The target is filamentous hemagglutinin from Pasteurellaceae, in what may be a single domain of the protein. Its site spans helices and loops, with hydrophobic side chains lying among charged ones.

Target sequence: MSTGAENIALYPKLKEQLAIENLHNVVTKNPVLEHAAFGKGNLTINGIFSRQEVDRLAQEWVGNGAIRNSDGGLTSADGTRRYRPAKNKSNSPYAITGVQANFERITQTYDKNKGKYIEKSESNLHFNVKE

The binder is an antibody Fv with a heavy chain (HC) and a light chain (LC), each numbered sequentially.

Starting design: VH: EVQLQESGPSLVKPSQTLSLTCSVTGDGSRYEQFSWIRKFPGNKLEYMGYIDYNGGTLYHPSLKSRISITRDTSKNQYYLQLNSVTTEDTATYYCASSFLRVWGAGTTVTVSS VL: DIVLTQSPATLSVTPGDSVSLSCRASQSVDNNLHWYQQKSHESPRLLIKYAKFRDSGIPSRFSGSGSGTDFTLSINSVETEDFGMYFCQQSDSLPYTFGGGTKLEIK

Computed backbone of the complex, before any changes:
């Protein structure tokens, strides 16, 4: 029985094409997510957002069929977009309001040393959230 | 799709303030960032700065003392103000959105006495 | 400021030729390099974003490659509508900067 990671390995070209199309669709409606979709590394969006604004963006980011993660976040159906919810981050140097949410683009990379696919966060867009 | 149109004077005297308007129409996204870019004679492009959804601004350091980017969200208009202009500010001015994917037609401003 | 140096300044070709345009950054910009086309009397048009991603509606004959400091825009089989100016632009650090452009003209 294949796991999600093993299924990704079986259909890599189709999955990549669909993932890119999804990223274009998300950014067309939400340009503020451009770095998450196509950039690399960490970026903090200028300004402070309400939880309602961030929750709406999270739904747009992950799209229909998203999987709820154990941390209360979301992962898109194709596994390429992840949202980590706003948490109180009292000892985070990047959380200006003490509360920050994350929008990530994820790829799967085969790790020969571990003999399995591992996650790599390609981009990580930070939003400062006011409770 | 968003459409952008710049408007303002085509001629401004040195030491005056250049004021331009970017009028936005069409189906726009909620969290847009609007930028001003200018193209000098000789095809040199300069990114001037932006205003984001929350009204936060970011300016080119060489312009920081003279530039102001503001907005009126009720009119869906974005404004560029450049103080104390010189002939070196003669350029075609563009507004753009969506990380410089959508551009206005541009407006040419000549600074001349 | 990050200086983007484009070469050649002018590239004269016949429709059907395949060409490559170069953009070099004075320091690494990772993948934060974008390509624009500007024809006479038009505003710039985004072609390639983040080094390699075609914007929506851009023909597949345009492709981008590179990372760090060296970037290439390739046009496979130039069409008559492709003649004009091409600019690279970096969004890695402020101030954002543009290259000086490459003019693609008919031979």
């Amino acid at each position: 029985m294949s796991t999600g990671a093993e299924n990704i390995a079986l259909y890599p070209k189709l999955k990549e094409q669909l993932a890119i199309e999804n990223l274009h669709n998300v950014v067309t409606k939400n340009p503020v997510l451009e770095h998450a979709a196509f950039g690399k590394g960490n970026l903090t969006i200028n300004g402070i957002f309400s939880r309602q604004e961030v929750d709406r963006l999270a739904q747009e980011w992950v799209g229909n069929g998203a999987i709820r993660n154990s941390d209360g976040g979301l992962t898109s159906a194709d596994g390429t977009r992840r949202y980590r919810p706003a948490k109180n981050k009292s000892n985070s140097p990047y959380a200006i309001t003490g509360v920050q949410a994350n929008f990530e683009r994820i790829t799967q990379t085969y790790d020969k040393n571990k003999g399995k696919y591992i996650e790599k966060s390609e981009s990580n867009l930070h939003f400062n959230v006011k409770e | 799709e968003v459409q952008l149109q710049e408007s303002g004077p085509s001629l401004v005297k040195p030491s005056q303030t250049l004021s331009l308007t970017c009028s936005v129409t069409g189906d726009g996204s909620r969290y847009e960032q609007f930028s001003w870019i200018r193209k000098f004679p000789g095809n040199k492009l300069e990114y001037m700065g932006y205003i984001d959804y929350n009204g936060g601004t970011l300016y080119h350091p060489s312009l920081k003392s003279r530039i102001s980017i503001t907005r009126d969200t009720s009119k869906n208009q974005y404004y560029l103000q450049l103080n104390s202009v010189t002939t070196e500010d003669t350029a075609t001015y563009y507004c753009a959105s969506s990380f410089l994917r959508v551009w206005g037609a541009g407006t040419t401003v000549t600074v001349s006495s | 400021d990050i200086v983007l140096t484009q070469s050649p300044a002018t590239l004269s070709v016949t429709p059907g030729d395949s060409v490559s345009l170069s953009c070099r950054a004075s320091q690494s910009v990772d993948n934060n390099l974008h390509w624009y086309q500007q024809k006479s009397h038009e505003s710039p048009r985004l072609l390639i974003k983040y080094a390699k991603f075609r914007d929506s509606g851009i023909p597949s004959r345009f492709s981008g490659s590179g990372s760090g400091t060296d970037f290439t825009l390739s046009i496979n089989s130039v069409e008559t509508e492709d003649f004009g100016m091409y600019f690279c632009q970096q969004s890695d650090s402020l101030p954002y900067t543009f290259g000086g452009g490459t003019k693609l003209e008919i031979k």

All structures and binding outcomes here are computed, not measured. Initially, the HC meets the target around Pro31, Val32 and Phe49, and the LC around Glu34, Phe38 and Lys40. Each design is built from and compared with the working design, the best so far.

## Design 1: LC 50

With asparagine in place of LC Tyr50, predicted affinity decreases. This CDR-L2 tyrosine rests against target Glu34, Phe38 and Gly39. The variant cannot be placed reliably, but a small amide probably covers less of that surface than a ring does.

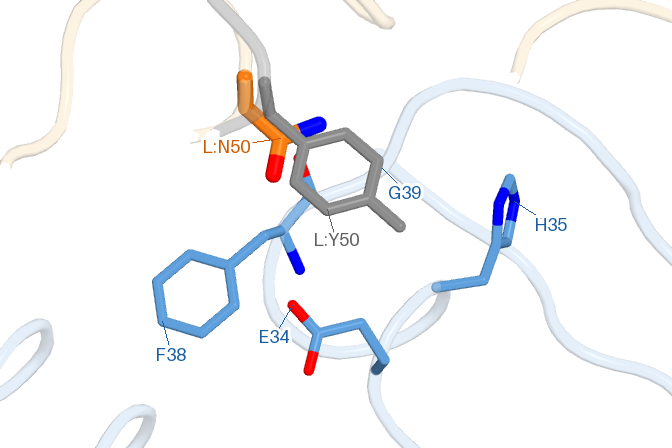
Asparagine in place of LC Tyr50, overlaid on the earlier pose near target Glu34, Phe38 and Gly39, with the old side chain gray, the new orange and the target blue. In every panel, a dashed line is a polar contact in that particular model; the text goes by what most predictions agree on, which may be fewer bonds.

## Design 2: HC 30, LC 31 and 50

Lysine in place of HC Arg30, glycine in place of LC Asn31 and histidine in place of LC Tyr50 give what is expected to be a weaker binder. Lysine retains a positive charge where Arg30 sits near target Arg56. Glycine removes a side chain that hydrogen-bonds to the target's Phe38 backbone, and histidine shrinks the ring. The pose is uncertain, and the effects cannot be separated.

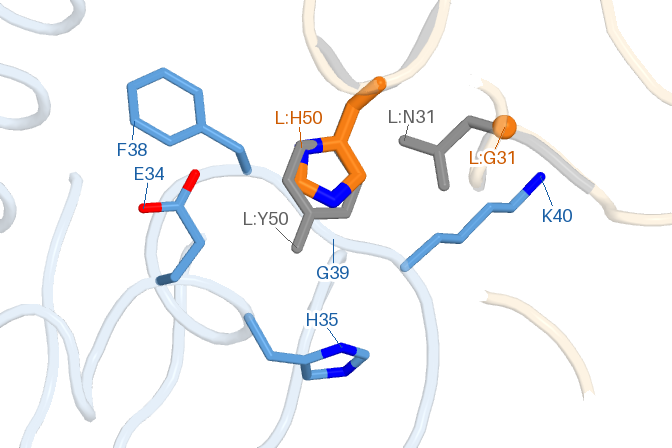
LC His50 and Gly31, overlaid on the earlier pose near target Glu34, Phe38 and Lys40.

## Design 3: LC 50

The design with threonine in place of LC Tyr50 scores below the working design. No dependable pose emerges. Short and branched, threonine likely cannot span target Glu34, Phe38 and Gly39 as tyrosine does.

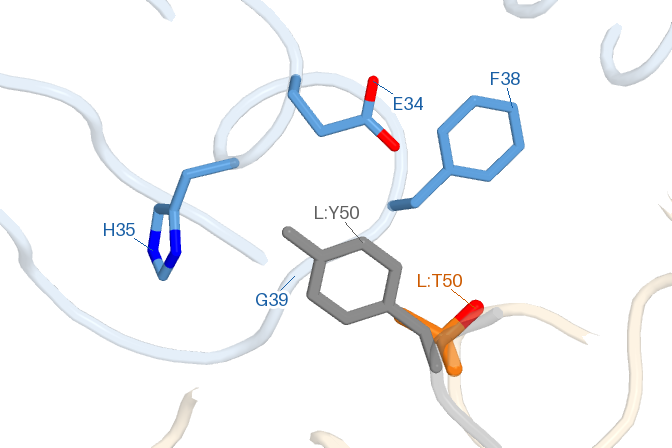
Threonine in place of LC Tyr50, overlaid on the earlier pose near target Glu34, Phe38 and Gly39.

## Design 4: HC 29, 31 and 99

The HC takes asparagine in place of Ser29, tryptophan in place of Tyr31 and leucine in place of Phe99, and predicted affinity decreases. All three original residues touch target Pro31 or Val32, and Tyr31 also reaches Phe49, Glu53, Arg56 and Leu57. Reshaping them together may spoil the fit, though the new contacts are unresolved.

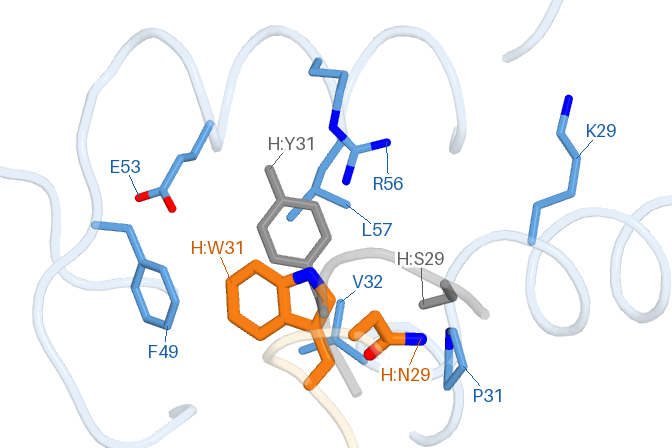
HC Trp31 and Asn29, with target Lys29, Pro31, Val32 and Phe49.

## Design 5: HC 29

Glutamine in place of HC Ser29 is expected to make a weaker binder. The CDR-H1 serine hydrogen-bonds to the target's Lys29 backbone and lies against Pro31. A longer side chain may not fit so close to the backbone, but there is no reliable pose to confirm this.

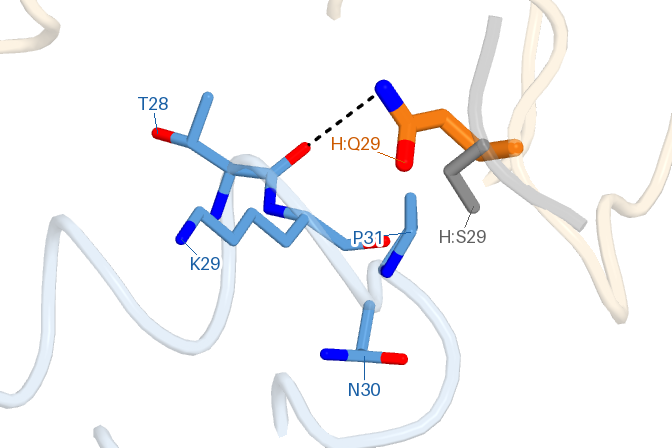
Glutamine in place of HC Ser29, beside target Lys29, Asn30 and Pro31.

## Design 6: HC 52, LC 50 and 53

This design has glutamine in place of HC Asp52, leucine in place of LC Tyr50 and tryptophan in place of LC Phe53, and it scores below the working design. Asp52 hydrogen-bonds to target Asn46, while both LC rings lean on target Phe38. With the pose undetermined, disruption at either patch could be responsible.

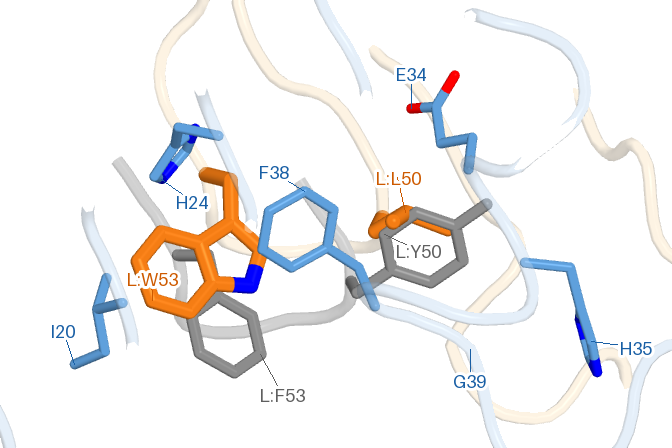
LC Leu50 and Trp53, with target Ile20, Glu34 and Phe38.

## Design 7: HC 99, LC 31

Predicted affinity decreases with isoleucine in place of HC Phe99 and tryptophan in place of LC Asn31. Isoleucine removes a ring from target Pro31 and Val32, and tryptophan puts bulk where a small amide bonds to the target's Phe38 backbone. Either could be costly, and the complex is too uncertain to say which.

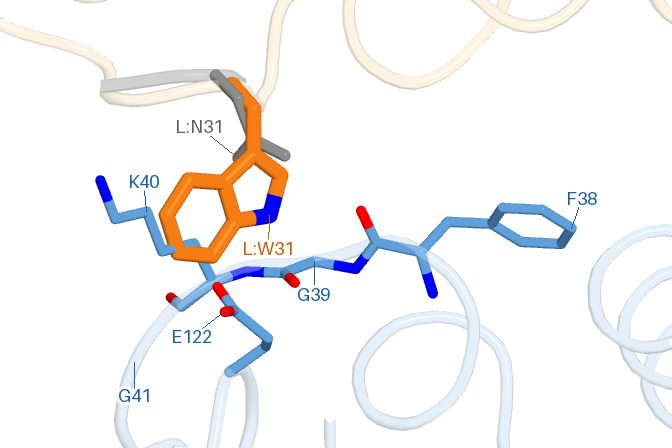
Tryptophan in place of LC Asn31, overlaid on the earlier pose near target Phe38, Gly39 and Lys40.

## Design 8: HC 31, 33 and 52

With proline in place of Tyr31, glutamate in place of Gln33 and threonine in place of Asp52, all in the HC, the design is expected to be a weaker binder. Proline removes a broadly packed ring and may constrain CDR-H1, while threonine may lose the bond to target Asn46. Gln33 has no consistent target contact. No trustworthy pose tests these explanations.

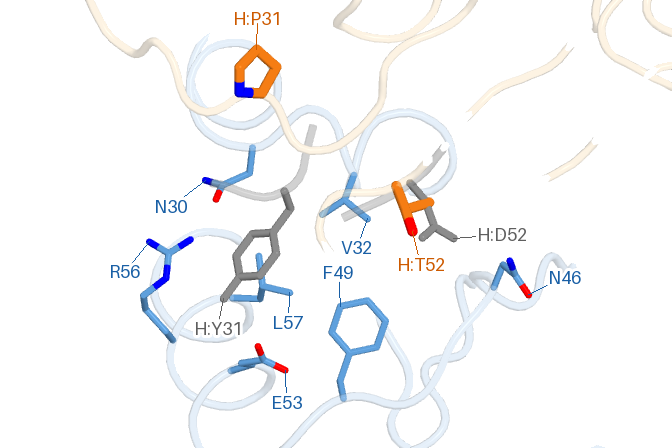
HC Pro31 and Thr52, overlaid on the earlier pose near target Val32, Asn46 and Phe49.

## Design 9: HC 29 and 98, LC 53

Aspartate in place of HC Ser29, glycine in place of HC Ser98 and tryptophan in place of LC Phe53 together score below the working design. Both serines touch target Pro31, and Phe53 lies against target Ile20 and Phe38. The variant's placement is unclear, so the cause remains open. The starting sequence is still the working design.

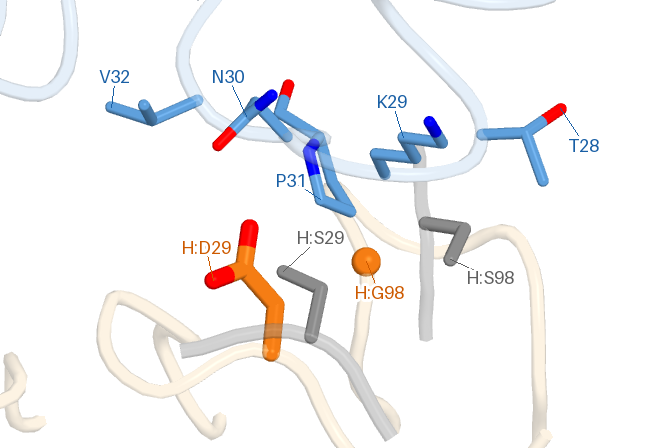
HC Asp29 and Gly98, with target Lys29, Pro31 and Val32.

## Design 10: HC 32

With tyrosine in place of HC Glu32, predicted affinity increases. The CDR-H1 glutamate only grazes target Pro31, whereas tyrosine packs against target Val32 and Ile45. A ring plausibly suits these hydrophobic residues better than a carboxylate, which is costly to bury.

The pose also shifts. HC Asp52 and Asn54 gain packing against target Asn46 and Gly47, respectively, and LC Arg54 gains a backbone hydrogen bond to target His24. HC Ser29 leaves target Pro31, and HC Tyr31 leaves target Val32 and Arg56. This becomes the working design.

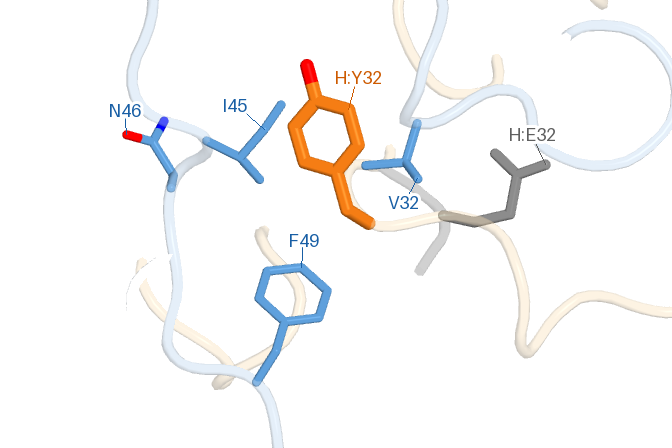
Tyrosine in place of HC Glu32 near target Val32, Ile45 and Phe49, with the old binder overlaid on the new pose.

## Design 11: HC 53 and 99, LC 53

Histidine in place of HC Tyr53, arginine in place of HC Phe99 and tyrosine in place of LC Phe53 yield what is expected to be a stronger binder. HC His53 keeps contact with target Phe49, adds Gly47 and trades a hydrogen bond to Glu53 for one to the Ile48 backbone. LC Tyr53 covers target Ile20 as well as Phe38. HC Arg99 merely brushes target Glu34, His35 and Leu43, where phenylalanine packed against Val32 and Glu34.

Elsewhere, HC Arg30 gains contact with target Lys29, while HC Asp52 and Asn54 lose their recent packing. No edit can be credited alone, and all three carry forward.

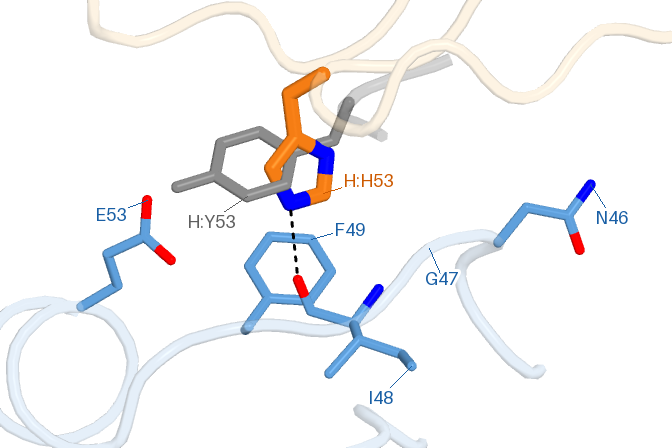
Histidine in place of HC Tyr53, beside target Gly47, Ile48, Phe49 and Glu53.

## Design 12: LC 50

Lysine in place of LC Tyr50 scores far below the working design. Although lysine could in principle pair with target Glu34, no reliable pose results. A flexible, charged chain is probably a poor substitute for the ring on target Phe38 and Gly39.

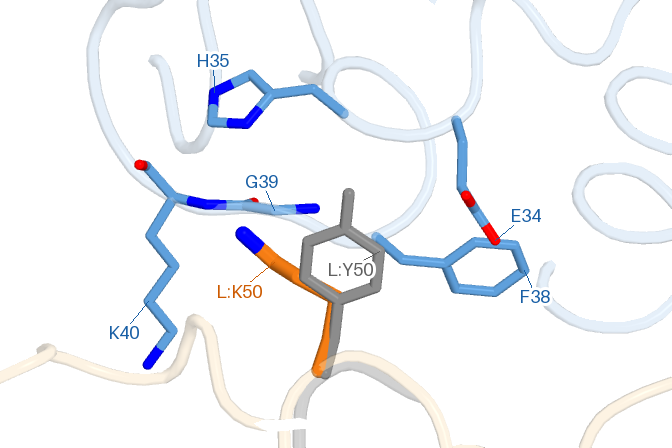
Lysine in place of LC Tyr50, overlaid on the earlier pose near target Glu34, Phe38 and Lys40.

## Design 13: LC 50

With leucine in place of LC Tyr50, now as a lone edit, predicted affinity decreases sharply. The new contacts are unknown, but hydrophobicity alone appears insufficient against target Phe38 and Gly39. Tyrosine's flat shape or its hydroxyl may matter.

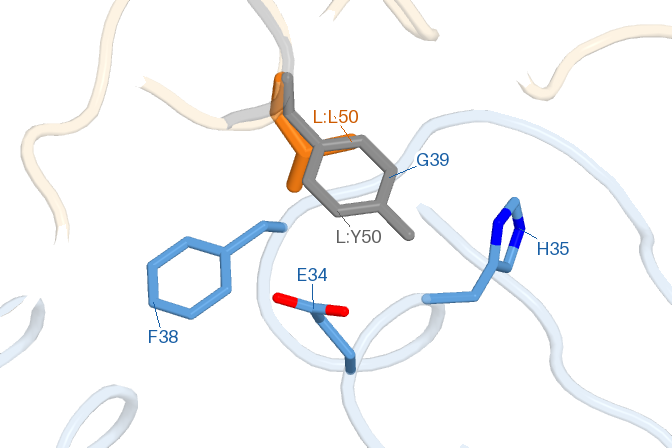
Leucine in place of LC Tyr50, overlaid on the earlier pose near target Glu34, Phe38 and Gly39.

## Design 14: HC 52, LC 50 and 53

Combining tryptophan in place of HC Asp52, phenylalanine in place of LC Tyr50 and histidine in place of LC Tyr53 is expected to give a much weaker binder. Tryptophan adds bulk where aspartate only skims target Asn46 and Gly47, and both rings on target Phe38 change. The pose is unresolved and the edits are confounded, so this does not establish a need for the Tyr50 hydroxyl.

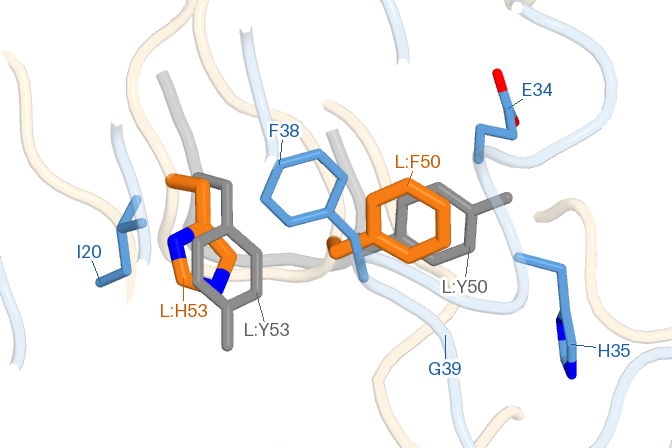
LC Phe50 and His53, with target Ile20, Glu34 and Phe38.

## Design 15: LC 50

For arginine in place of LC Tyr50, predicted affinity decreases steeply. Again no pose is dependable. Neither a flat guanidinium group nor a charge complementary to target Glu34 seems to compensate for the lost aromatic packing.

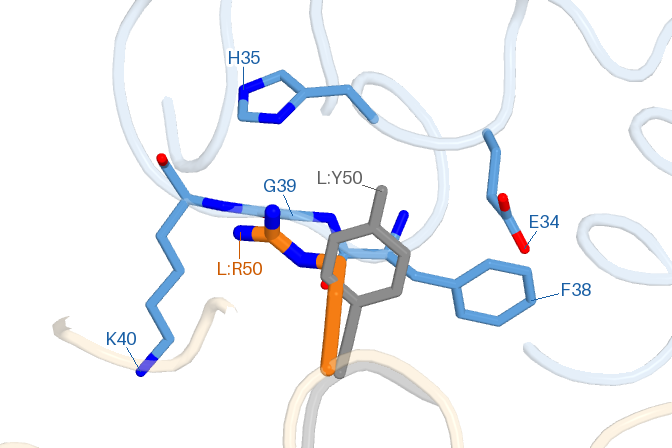
Arginine in place of LC Tyr50, overlaid on the earlier pose near target Glu34, Phe38 and Lys40.

## Design 16: LC 32 and 94

With arginine in place of LC Asn32 and glutamine in place of LC Leu94, the design scores above the working design. In CDR-L1, asparagine hardly reaches target His35, whereas the longer arginine hydrogen-bonds to the target's Lys40 backbone. Position 94, in CDR-L3, has no consistent target contact before or after. LC Lys49 loses its salt bridge to target Glu34. The new bond is a plausible source of the gain, although it is not tested alone. Both edits carry forward.

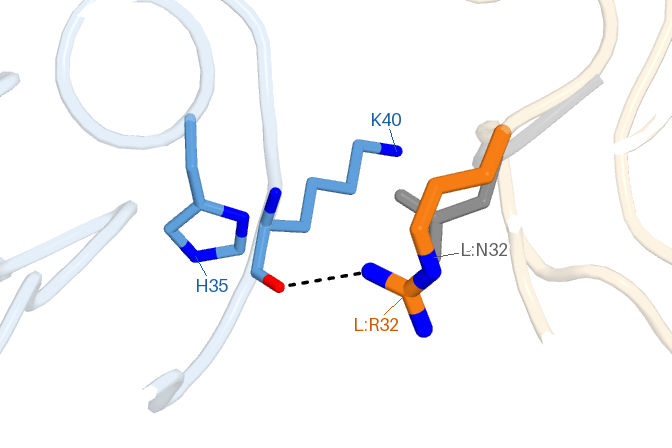
Arginine in place of LC Asn32, with target His35 and Lys40.

## Design 17: HC 30 and 99, LC 91

Serine in place of HC Arg30, phenylalanine in place of HC Arg99 and aspartate in place of LC Ser91 leave predicted affinity essentially unchanged. Serine keeps the hydrogen bond to the target's Lys29 backbone and removes a like charge near Arg56, but gives up packing on Lys29. Phenylalanine lies against target Pro31 and Glu34, forfeiting the salt bridge that Arg99 now makes with Glu34. LC position 91 has no steady contact either way.

HC Tyr32 exchanges target Pro31 for Asn46 and Phe49, while LC Arg32 and Lys49 lose their hydrogen bonds to the target. Gains and losses may cancel, and the edits are not kept.

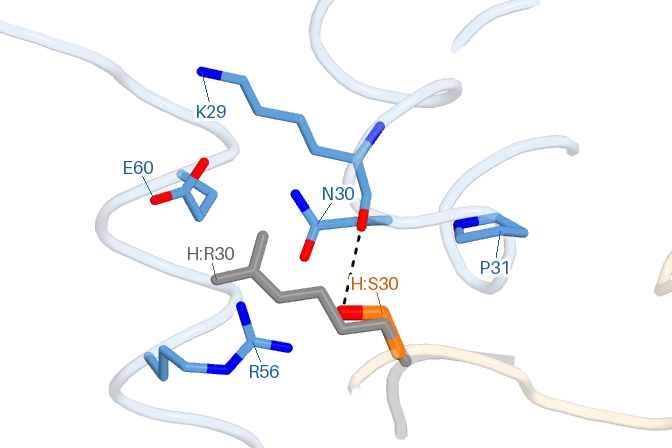
Serine in place of HC Arg30, near target Lys29, Pro31 and Arg56.

## What the predictions favor

Design 16 is the best overall and is expected to be a much stronger binder than the start, with moderate confidence in its modelled interface. It carries the edits to HC Tyr32, His53 and Arg99 and to LC Arg32, Tyr53 and Gln94.

Final design: VH: EVQLQESGPSLVKPSQTLSLTCSVTGDGSRYYQFSWIRKFPGNKLEYMGYIDHNGGTLYHPSLKSRISITRDTSKNQYYLQLNSVTTEDTATYYCASSRLRVWGAGTTVTVSS VL: DIVLTQSPATLSVTPGDSVSLSCRASQSVDNRLHWYQQKSHESPRLLIKYAKYRDSGIPSRFSGSGSGTDFTLSINSVETEDFGMYFCQQSDSQPYTFGGGTKLEIK

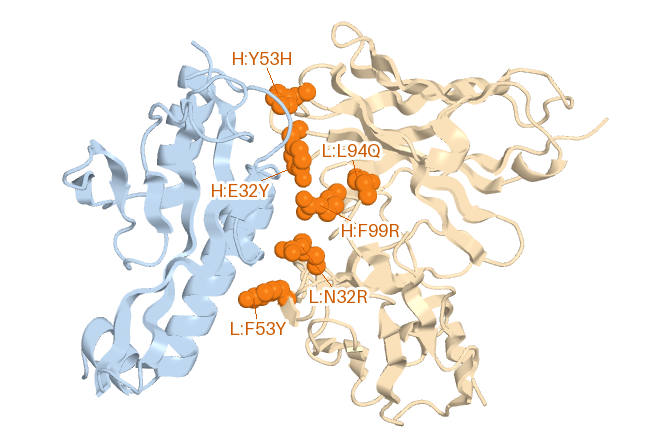
The final complex, with the target pale blue, the binder pale orange and side chains that differ from the start as orange spheres.

The predictions favor aromatic cover on two target patches. Pro31, Val32 and Ile45 take tyrosine at HC 32, the only gain traced to a single edit. Phe38, with Gly39 and Ile20, takes tyrosines at LC 50 and 53.

Around these rings, the favored design hydrogen-bonds to the target backbone: HC Arg30 to Lys29, HC His53 and Asn54 to Ile48, LC Asn31 to Phe38 and LC Arg32 to Lys40. HC Arg99 pairs with target Glu34, although a design with phenylalanine there and two other edits scores similarly.

The edits to avoid are small polar, aliphatic or positively charged replacements for LC Tyr50, a return to glutamate at HC 32 and, at least in the starting pose, glutamine at HC 29.